Side-chain replacements in a nanobody against a winged helix-turn-helix regulator

An arginine stands on one of the target's strands, flanked by valines and close to an acidic tail. It marks the nanobody's site on a winged helix-turn-helix transcriptional regulator from Pseudonocardiales, whose sequence here may represent a single domain. All structures and binding effects described below were computed, and none were measured.

Target sequence: MELQLDGHRLLVRGTPVHLPHKEFVILRQLMENAGRVVTRRELLDNAWGPDRTDARNYLEVHIRRLRTKIESNVDQPTRIRTVRGVGYVFDLPQDD

Starting nanobody: EVQLVESGGGLVQAGGSLRLSCVASGIISSRSLMAWYRQPPGNERDWVATIYRDKTNYADSVKGRFTVSRDNAKNTLYLQMNSLEPEDTATYYCWDERRDIWGQGTLVTVSS

A model of the two together, with the target as the first chain:
């Protein structure tokens, strides 16, 4: 499996990568909803809960950090895709 | 240079239907994330629908009425719009996520 998520641990082609809590929560929500658009509000609500003041820029930072860990080219992501003005879509992990 | 060209807009009565087309000058594949957006007069551009692989996603305001599809052999994205309402009046744009490019838009006017 190219990408596996288990207990705050991400396996990228079998290599463990630690995810800080917010990155884990965001990635889990995206992977659980692979192929579906997950809005910024949905991600913010799930990751930051009722303390959501000014978290929008924070979400973008976490998405960038996730891309650095799982994308071959962070400038042309194939796993975490941006839907402009809306949110993100996760591509299903492909079997190696 | 890849370009997107929308067509199929026009004037239609409420309850009517239109089919929009977006022809790309470059290759569209199942791995291309494509979307339709719309800009109502005097308002911001709003997301309408996304197609990615065999998955489609819709804004709540259009679910059950609009259908996005594509013909990769023709490099064309479609938006079938049924049960049109005056609130659907907007300029409709297609968007290619990978290239971050927009078409020039096609105007849809839905009369009461």
């Amino acid at each position: 499996m190219e990408l596996q998520l288990d207990g705050h641990r991400l396996l990228v082609r079998g290599t463990p990568v630690h995810l800080p809590h917010k990155e884990f929560v965001i990635l889990r929500q995206l992977m659980e909803n692979a192929g579906r658009v997950v809005t910024r509000r949905e991600l913010l609500d799930n990751a930051w809960g009722p303390d959501r003041t000014d978290a929008r820029n924070y979400l973008e930072v976490h998405i960038r950090r996730l891309r650095t860990k799982i994308e071959s080219n962070v400038d042309q992501p194939t796993r975490i895709r941006t839907v402009r003005g809306v949110g993100y879509v996760f591509d299903l992990p492909q079997d190696d | 240079e890849v370009q997107l060209v929308e067509s199929g807009g026009g004037l239609v009565q409420a309850g009517g239907s239109l089919r929009l087309s977006c022809v790309a000058s470059g290759i569209i594949s199942s791995r291309s994330l494509m979307a339709w957006y719309r800009q109502p007069p005097g308002n911001e551009r709003d997301w309408v629908a996304t197609i990615y692989r065999d998955k489609t996603n819709y804004a709540d305001s259009v679910k059950g009425r609009f259908t996005v599809s594509r013909d990769n052999a023709k490099n064309t994205l479609y938006l079938q719009m049924n049960s049109l309402e005056p609130e659907d009046t907007a300029t409709y744009y297609c968007w290619d996520e990978r290239r971050d490019i927009w078409g020039q838009g096609t105007l849809v006017t839905v009369s009461s």

Numbering runs sequentially along each chain and follows no antibody scheme. That arginine, target R81, initially met the binder's R31 and L33 in CDR1, Y52 in CDR2 and E97 in CDR3. The binder's W95, D100 and framework residues Y37 and W102 surrounded target R84. Each candidate was compared with the parent sequence, meaning the best design up to that point.

Y52D+R53E was a large predicted loss for binding. In the parent's CDR2, Y52 had rested against target R81 and D91 and hydrogen-bonded to D91, while R53 formed a salt bridge with the same aspartate. The candidate could not be placed reliably on the target. Putting acidic side chains beside D91 probably turned attraction into repulsion.

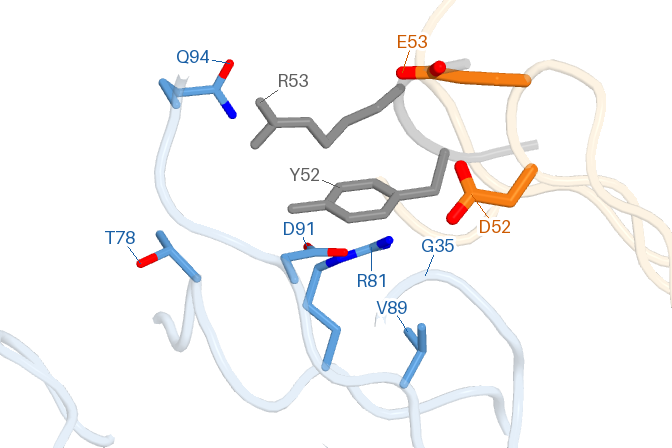
Y52D+R53E near target R81, V89 and D91, with old side chains in gray, new ones in orange and target residues in blue. The close-ups each come from a single predicted structure, whose polar contacts are dashed; the text counts only contacts that most of the models share.

Predicted affinity following K55T+E97Q turned out far lower. The binder's K55, in CDR2, had touched target G35, and E97 had formed a salt bridge with target R81. No dependable complex emerged. Glutamine keeps the size of glutamate without its charge, so the missing bridge was a plausible cause, although the shorter threonine could have contributed.

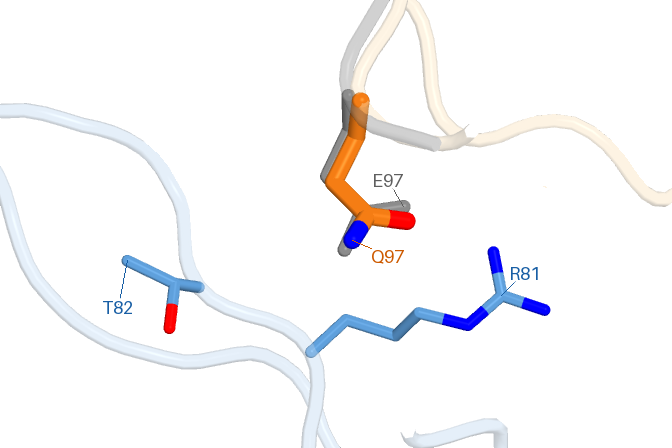
E97Q beside target R81 and T82, with the candidate overlaid on the parent's pose.

Modelled engagement of the target by the L33Q+Y52F variant waned. The binder's L33 had nestled among target R81, V83 and V89. Glutamine instead hydrogen-bonded to R81 and the T82 backbone, while F52 lay against target T78 and R81, away from D91. The nanobody shifted, gaining a bond from its N57 to R81 but losing the hold of R31 on R81, R53 on D91 and K55 on G35. The new hydrogen bonds apparently did not repay the lost hydrophobic fit and displaced contacts.

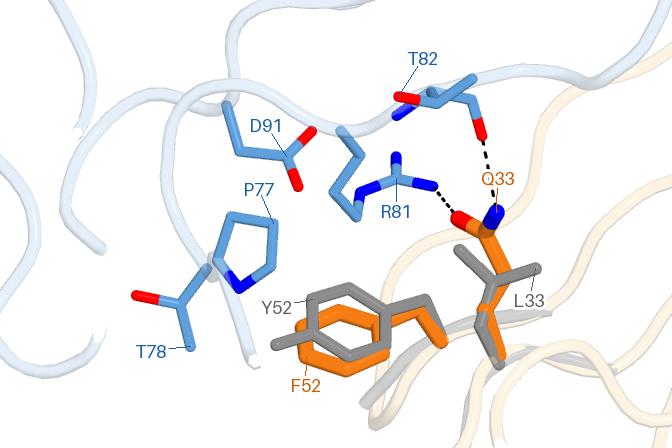
L33Q+Y52F near target T78, R81, T82 and D91, with the old binder overlaid on the new pose.

Under L33P+D100N, the predicted interface became much weaker, and the binding position was left uncertain. Proline removed the leucine that had covered the target's valines and may have distorted CDR1. Asparagine removed the charge behind the salt bridge from the binder's D100 to target R84. Their separate costs could not be told apart.

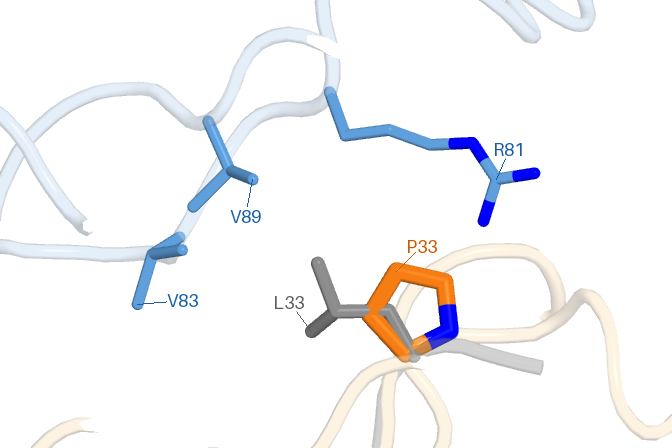
L33P against target R81, V83 and V89, with the candidate superimposed on the parent's pose.

When K55H+N57D was introduced, the prediction was tighter binding. In CDR2, H55 touched target R36 as well as G35. The binder's N57 had lain along target R36 and V37, hydrogen-bonding to the backbones of G35 and V37. Aspartate gave up the G35 bond, kept the rest and added a salt bridge to R36. Nearby, the binder's Y52 moved against G35 and traded its packing with R81 for a hydrogen bond, and R53 reached the backbone of target L92. Removing a positive charge and adding a negative one probably suited this arginine-bearing loop. The candidate became the parent sequence.

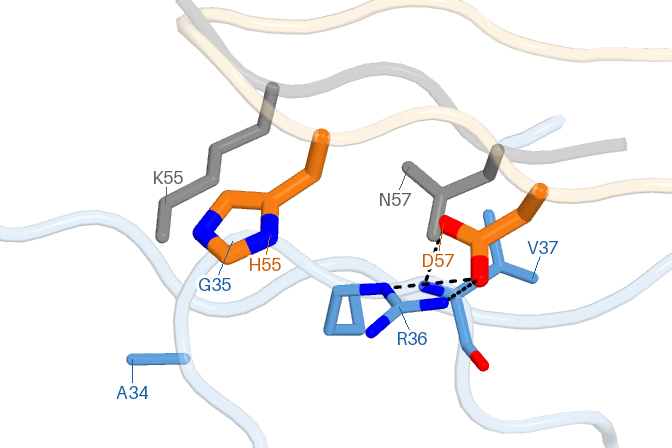
K55H+N57D along target A34, G35, R36 and V37.

For R31K+Y52W, the predicted binding outlook was strongly negative. The binder's R31 had bonded through its backbone to target R81 and touched Q94, while Y52 sat among target G35, R81, V89 and D91. The model settled on no convincing arrangement. Lysine preserves both charge and backbone, so crowding by tryptophan was the simpler explanation, though an unproven one.

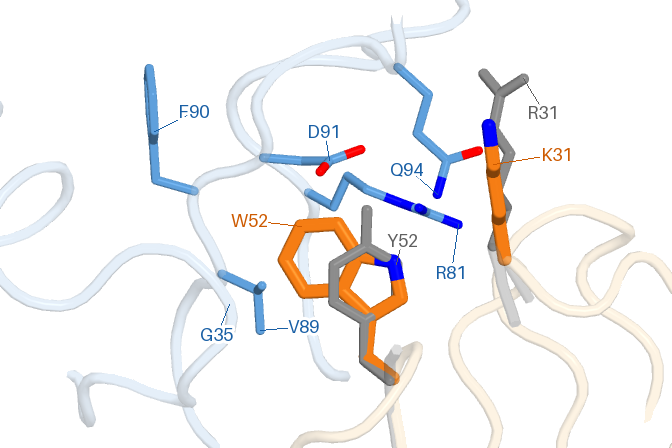
R31K+Y52W near target G35, R81, V89, D91 and Q94, with the candidate overlaid on the parent's pose.

R31T+R53P was a large loss for computed binding, with no trustworthy placement. Both of the binder's arginines had touched target Q94, and R53 had also held D91 and the L92 backbone. Short, uncharged side chains were unlikely to serve this acidic tail as well, and proline may have bent CDR2.

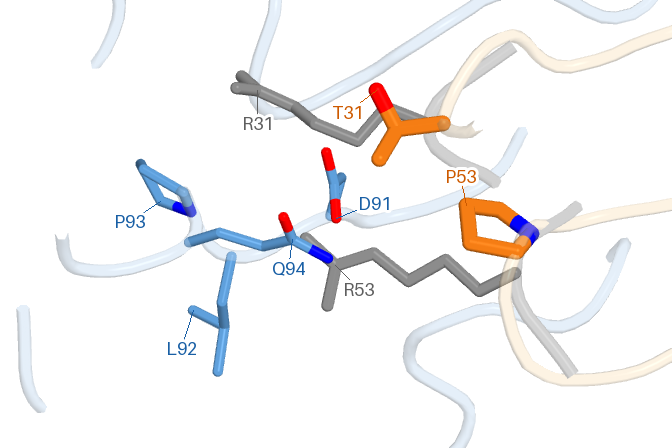
R31T+R53P beside target D91, L92, P93 and Q94, with the candidate superimposed on the parent's pose.

Expected affinity following Y52P+D57F turned out much lower. The geometry of the complex was unresolved. Proline took away the binder's aromatic ring between target G35 and V89, while phenylalanine put a bulky, uncharged group where D57 had paired with target R36. Either could have unseated CDR2.

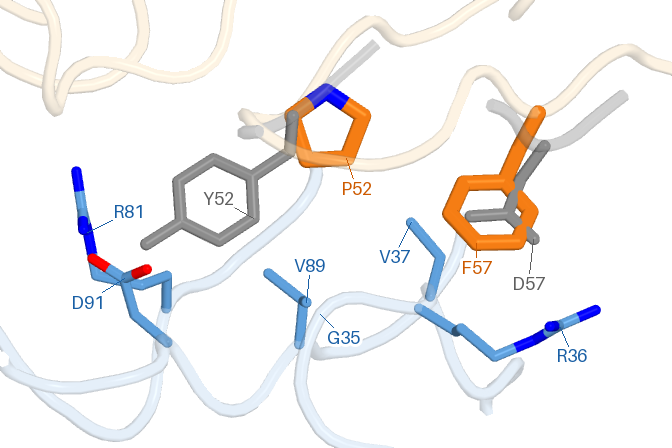
Y52P+D57F near target G35, R36, V37, R81, V89 and D91.

Predicted engagement by the D57E+R98Y variant fell sharply. The binder's E57 still bridged to target R36 and touched V37, but lost the bond to the V37 backbone and the close packing with R36. In CDR3, R98 had bonded to the backbone of target P77 while sitting near the like-charged R81, whereas tyrosine leaned on target Q76. The binder's Y52 also lost its hydrogen bond to R81. Keeping the negative charge at position 57 was not enough in this pair, which suggested that length mattered too.

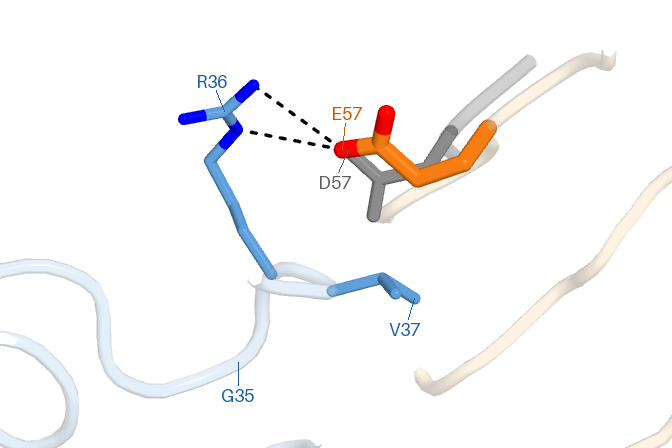
D57E beside target G35, R36 and V37.

Under S30R+Y52F, the modelled interface became stronger. Position 30 in CDR1 made no lasting target contact as either serine or arginine. The binder's F52 gave up the hydroxyl's hydrogen bonds to target R81 and D91 but fitted against G35, R81, V89 and D91. Its R31 gained contact with target D96, while R53 released the L92 backbone. The ring may have settled better without its hydroxyl, or R30 may have attracted the acidic tail from a distance. Y52F had also appeared in the weaker candidate with L33Q, so its effect could not be judged apart from its companions. Both replacements entered the parent sequence.

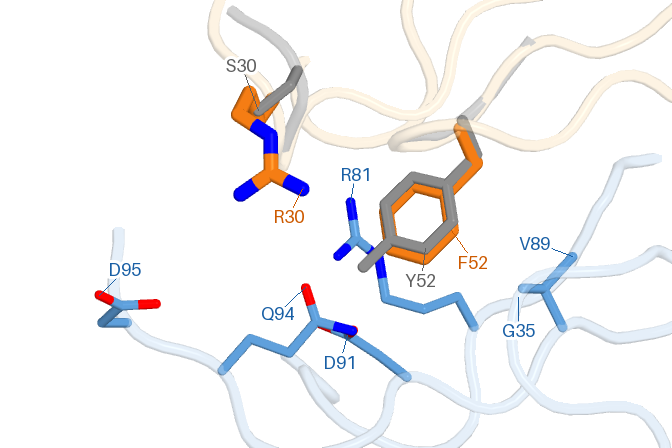
S30R+Y52F with target G35, R81, V89, D91, Q94 and D95.

When R31L+W95E was introduced, the forecast was far looser binding, without a credible docked structure. The binder's R31 now formed a salt bridge with target D96, which leucine could not supply. Its W95 had covered target V83 and R84. Glutamate might complement that arginine, but it probably could not replace tryptophan's broad nonpolar surface.

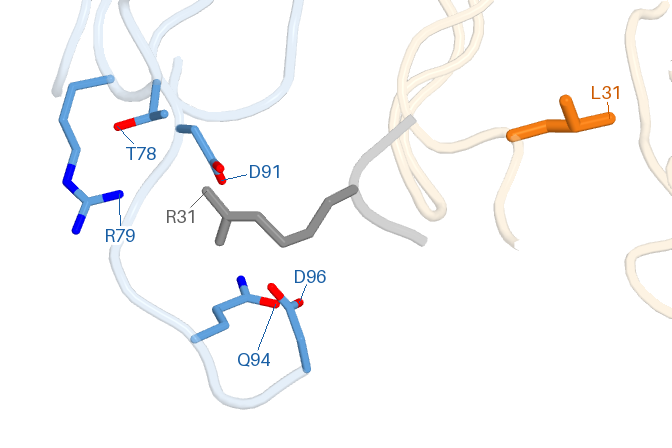
R31L near target D91, Q94 and D96, with the candidate overlaid on the parent's pose.

The computed binding outlook for R30N+E97H was strongly negative. No reliable orientation was found. The binder's R30 had no steady partner to lose, whereas E97 had been paired with target R81. As with glutamine earlier, loss of the acid was the likelier cause.

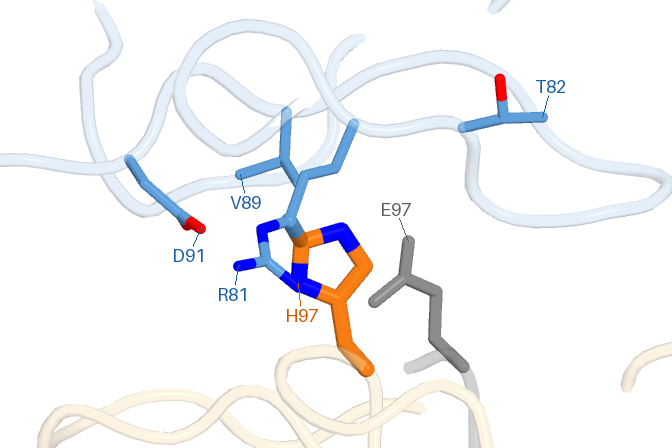
E97H near target R81, T82, V89 and D91.

L33Y+H55R was a large predicted loss for binding, and its placement remained doubtful. Tyrosine may have been too large for the space that the binder's L33 filled beside target V83 and V89. Arginine also restored a positive charge where H55 had lain against target G35 and R36.

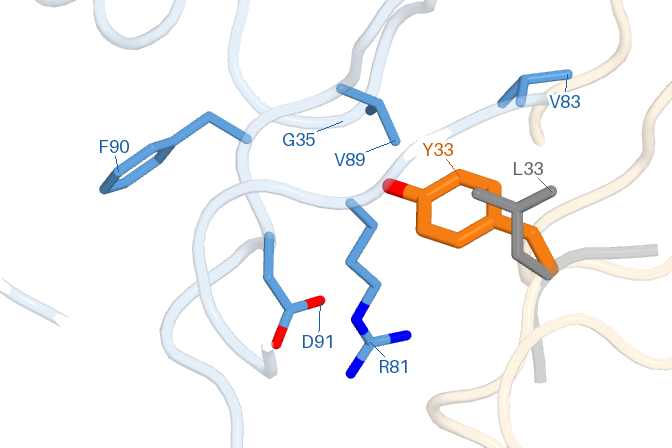
L33Y among target G35, R81, V83, V89 and D91.

Modelled affinity following H55R+E97D turned out far lower. The binder's R55 kept contact with target G35 and R36 and added a hydrogen bond to the A34 backbone. D97 retained the salt bridge to target R81 but no longer lay snugly against it, and the binder's R31 lost its packing with D96. These modest changes did not fully explain so large a drop, though repulsion from R36 and aspartate's shorter reach may have contributed.

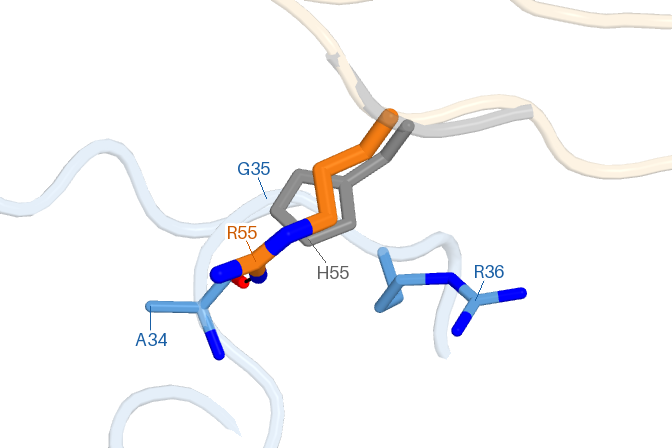
H55R beside target A34, G35 and R36.

Predicted engagement by the R31E+D57K variant waned greatly, leaving no well-defined complex. The binder's R31 had paired with target D96, and D57 had rested against target R36 and V37. Both charge reversals probably brought like charges together.

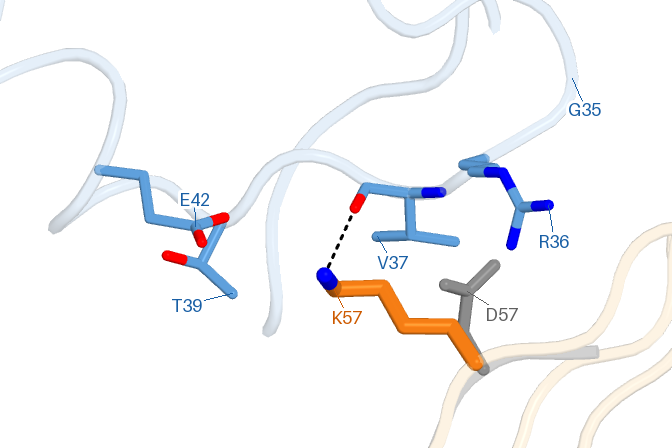
D57K near target G35, R36 and V37.

Under F52L+D100E, the predicted interface became neither clearly stronger nor weaker. The binder's L52 kept contact with target V89 and D91 but no longer reached G35 or R81, and E100 lost the salt bridge to target R84. The binder's L33 also slipped off V83, and H55 off R36. Why these losses cost so little was unclear, but neither the ring nor that bridge appeared indispensable. The parent sequence was retained.

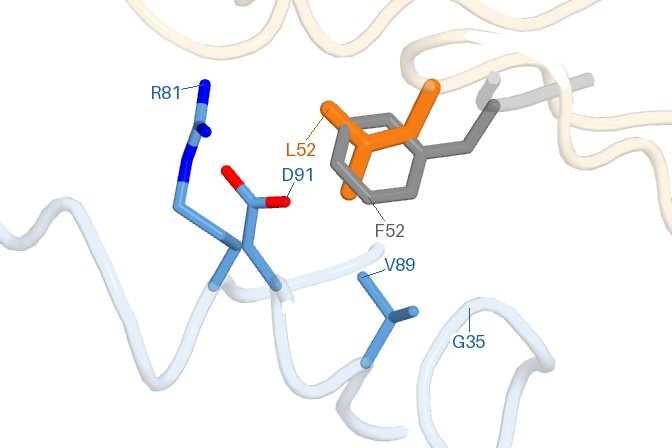
F52L near target G35, R81, V89 and D91.

The best design overall carried S30R+Y52F+K55H+N57D. It was predicted to bind far better than the starting nanobody, with a confidently modelled interface.

Final nanobody: EVQLVESGGGLVQAGGSLRLSCVASGIISRRSLMAWYRQPPGNERDWVATIFRDHTDYADSVKGRFTVSRDNAKNTLYLQMNSLEPEDTATYYCWDERRDIWGQGTLVTVSS

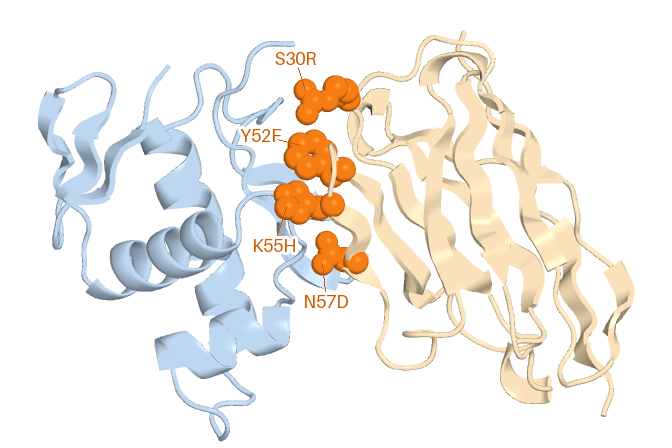
The final complex, with the target in pale blue, the binder in pale orange and side chains that differ from the start as orange spheres.

The predictions favored a hydrophobic center bordered by complementary charges, although paired replacements left every single-position preference an inference. The binder's L33, F52 and W95 covered target V83, V89 and their neighbors. Leucine suited position 33, while position 52 accommodated phenylalanine, tyrosine or leucine. Framework Y37 and W102 held target R84, and W47 met target V37 and V86, but these were never varied.

Around that center, the predictions favored glutamate at binder position 97 for target R81, and arginines at 31 and 53 for target D91 and D96. They favored histidine at 55 and aspartate at 57 along the target's G35–V37 loop, although the D57 salt bridge to R36 was absent from the final model. The changes they disfavored were acids facing the acidic tail, positive charges beside target R36, prolines at contact positions, extra bulk at binder positions 33 and 52, and altered acid length at 57 or 97.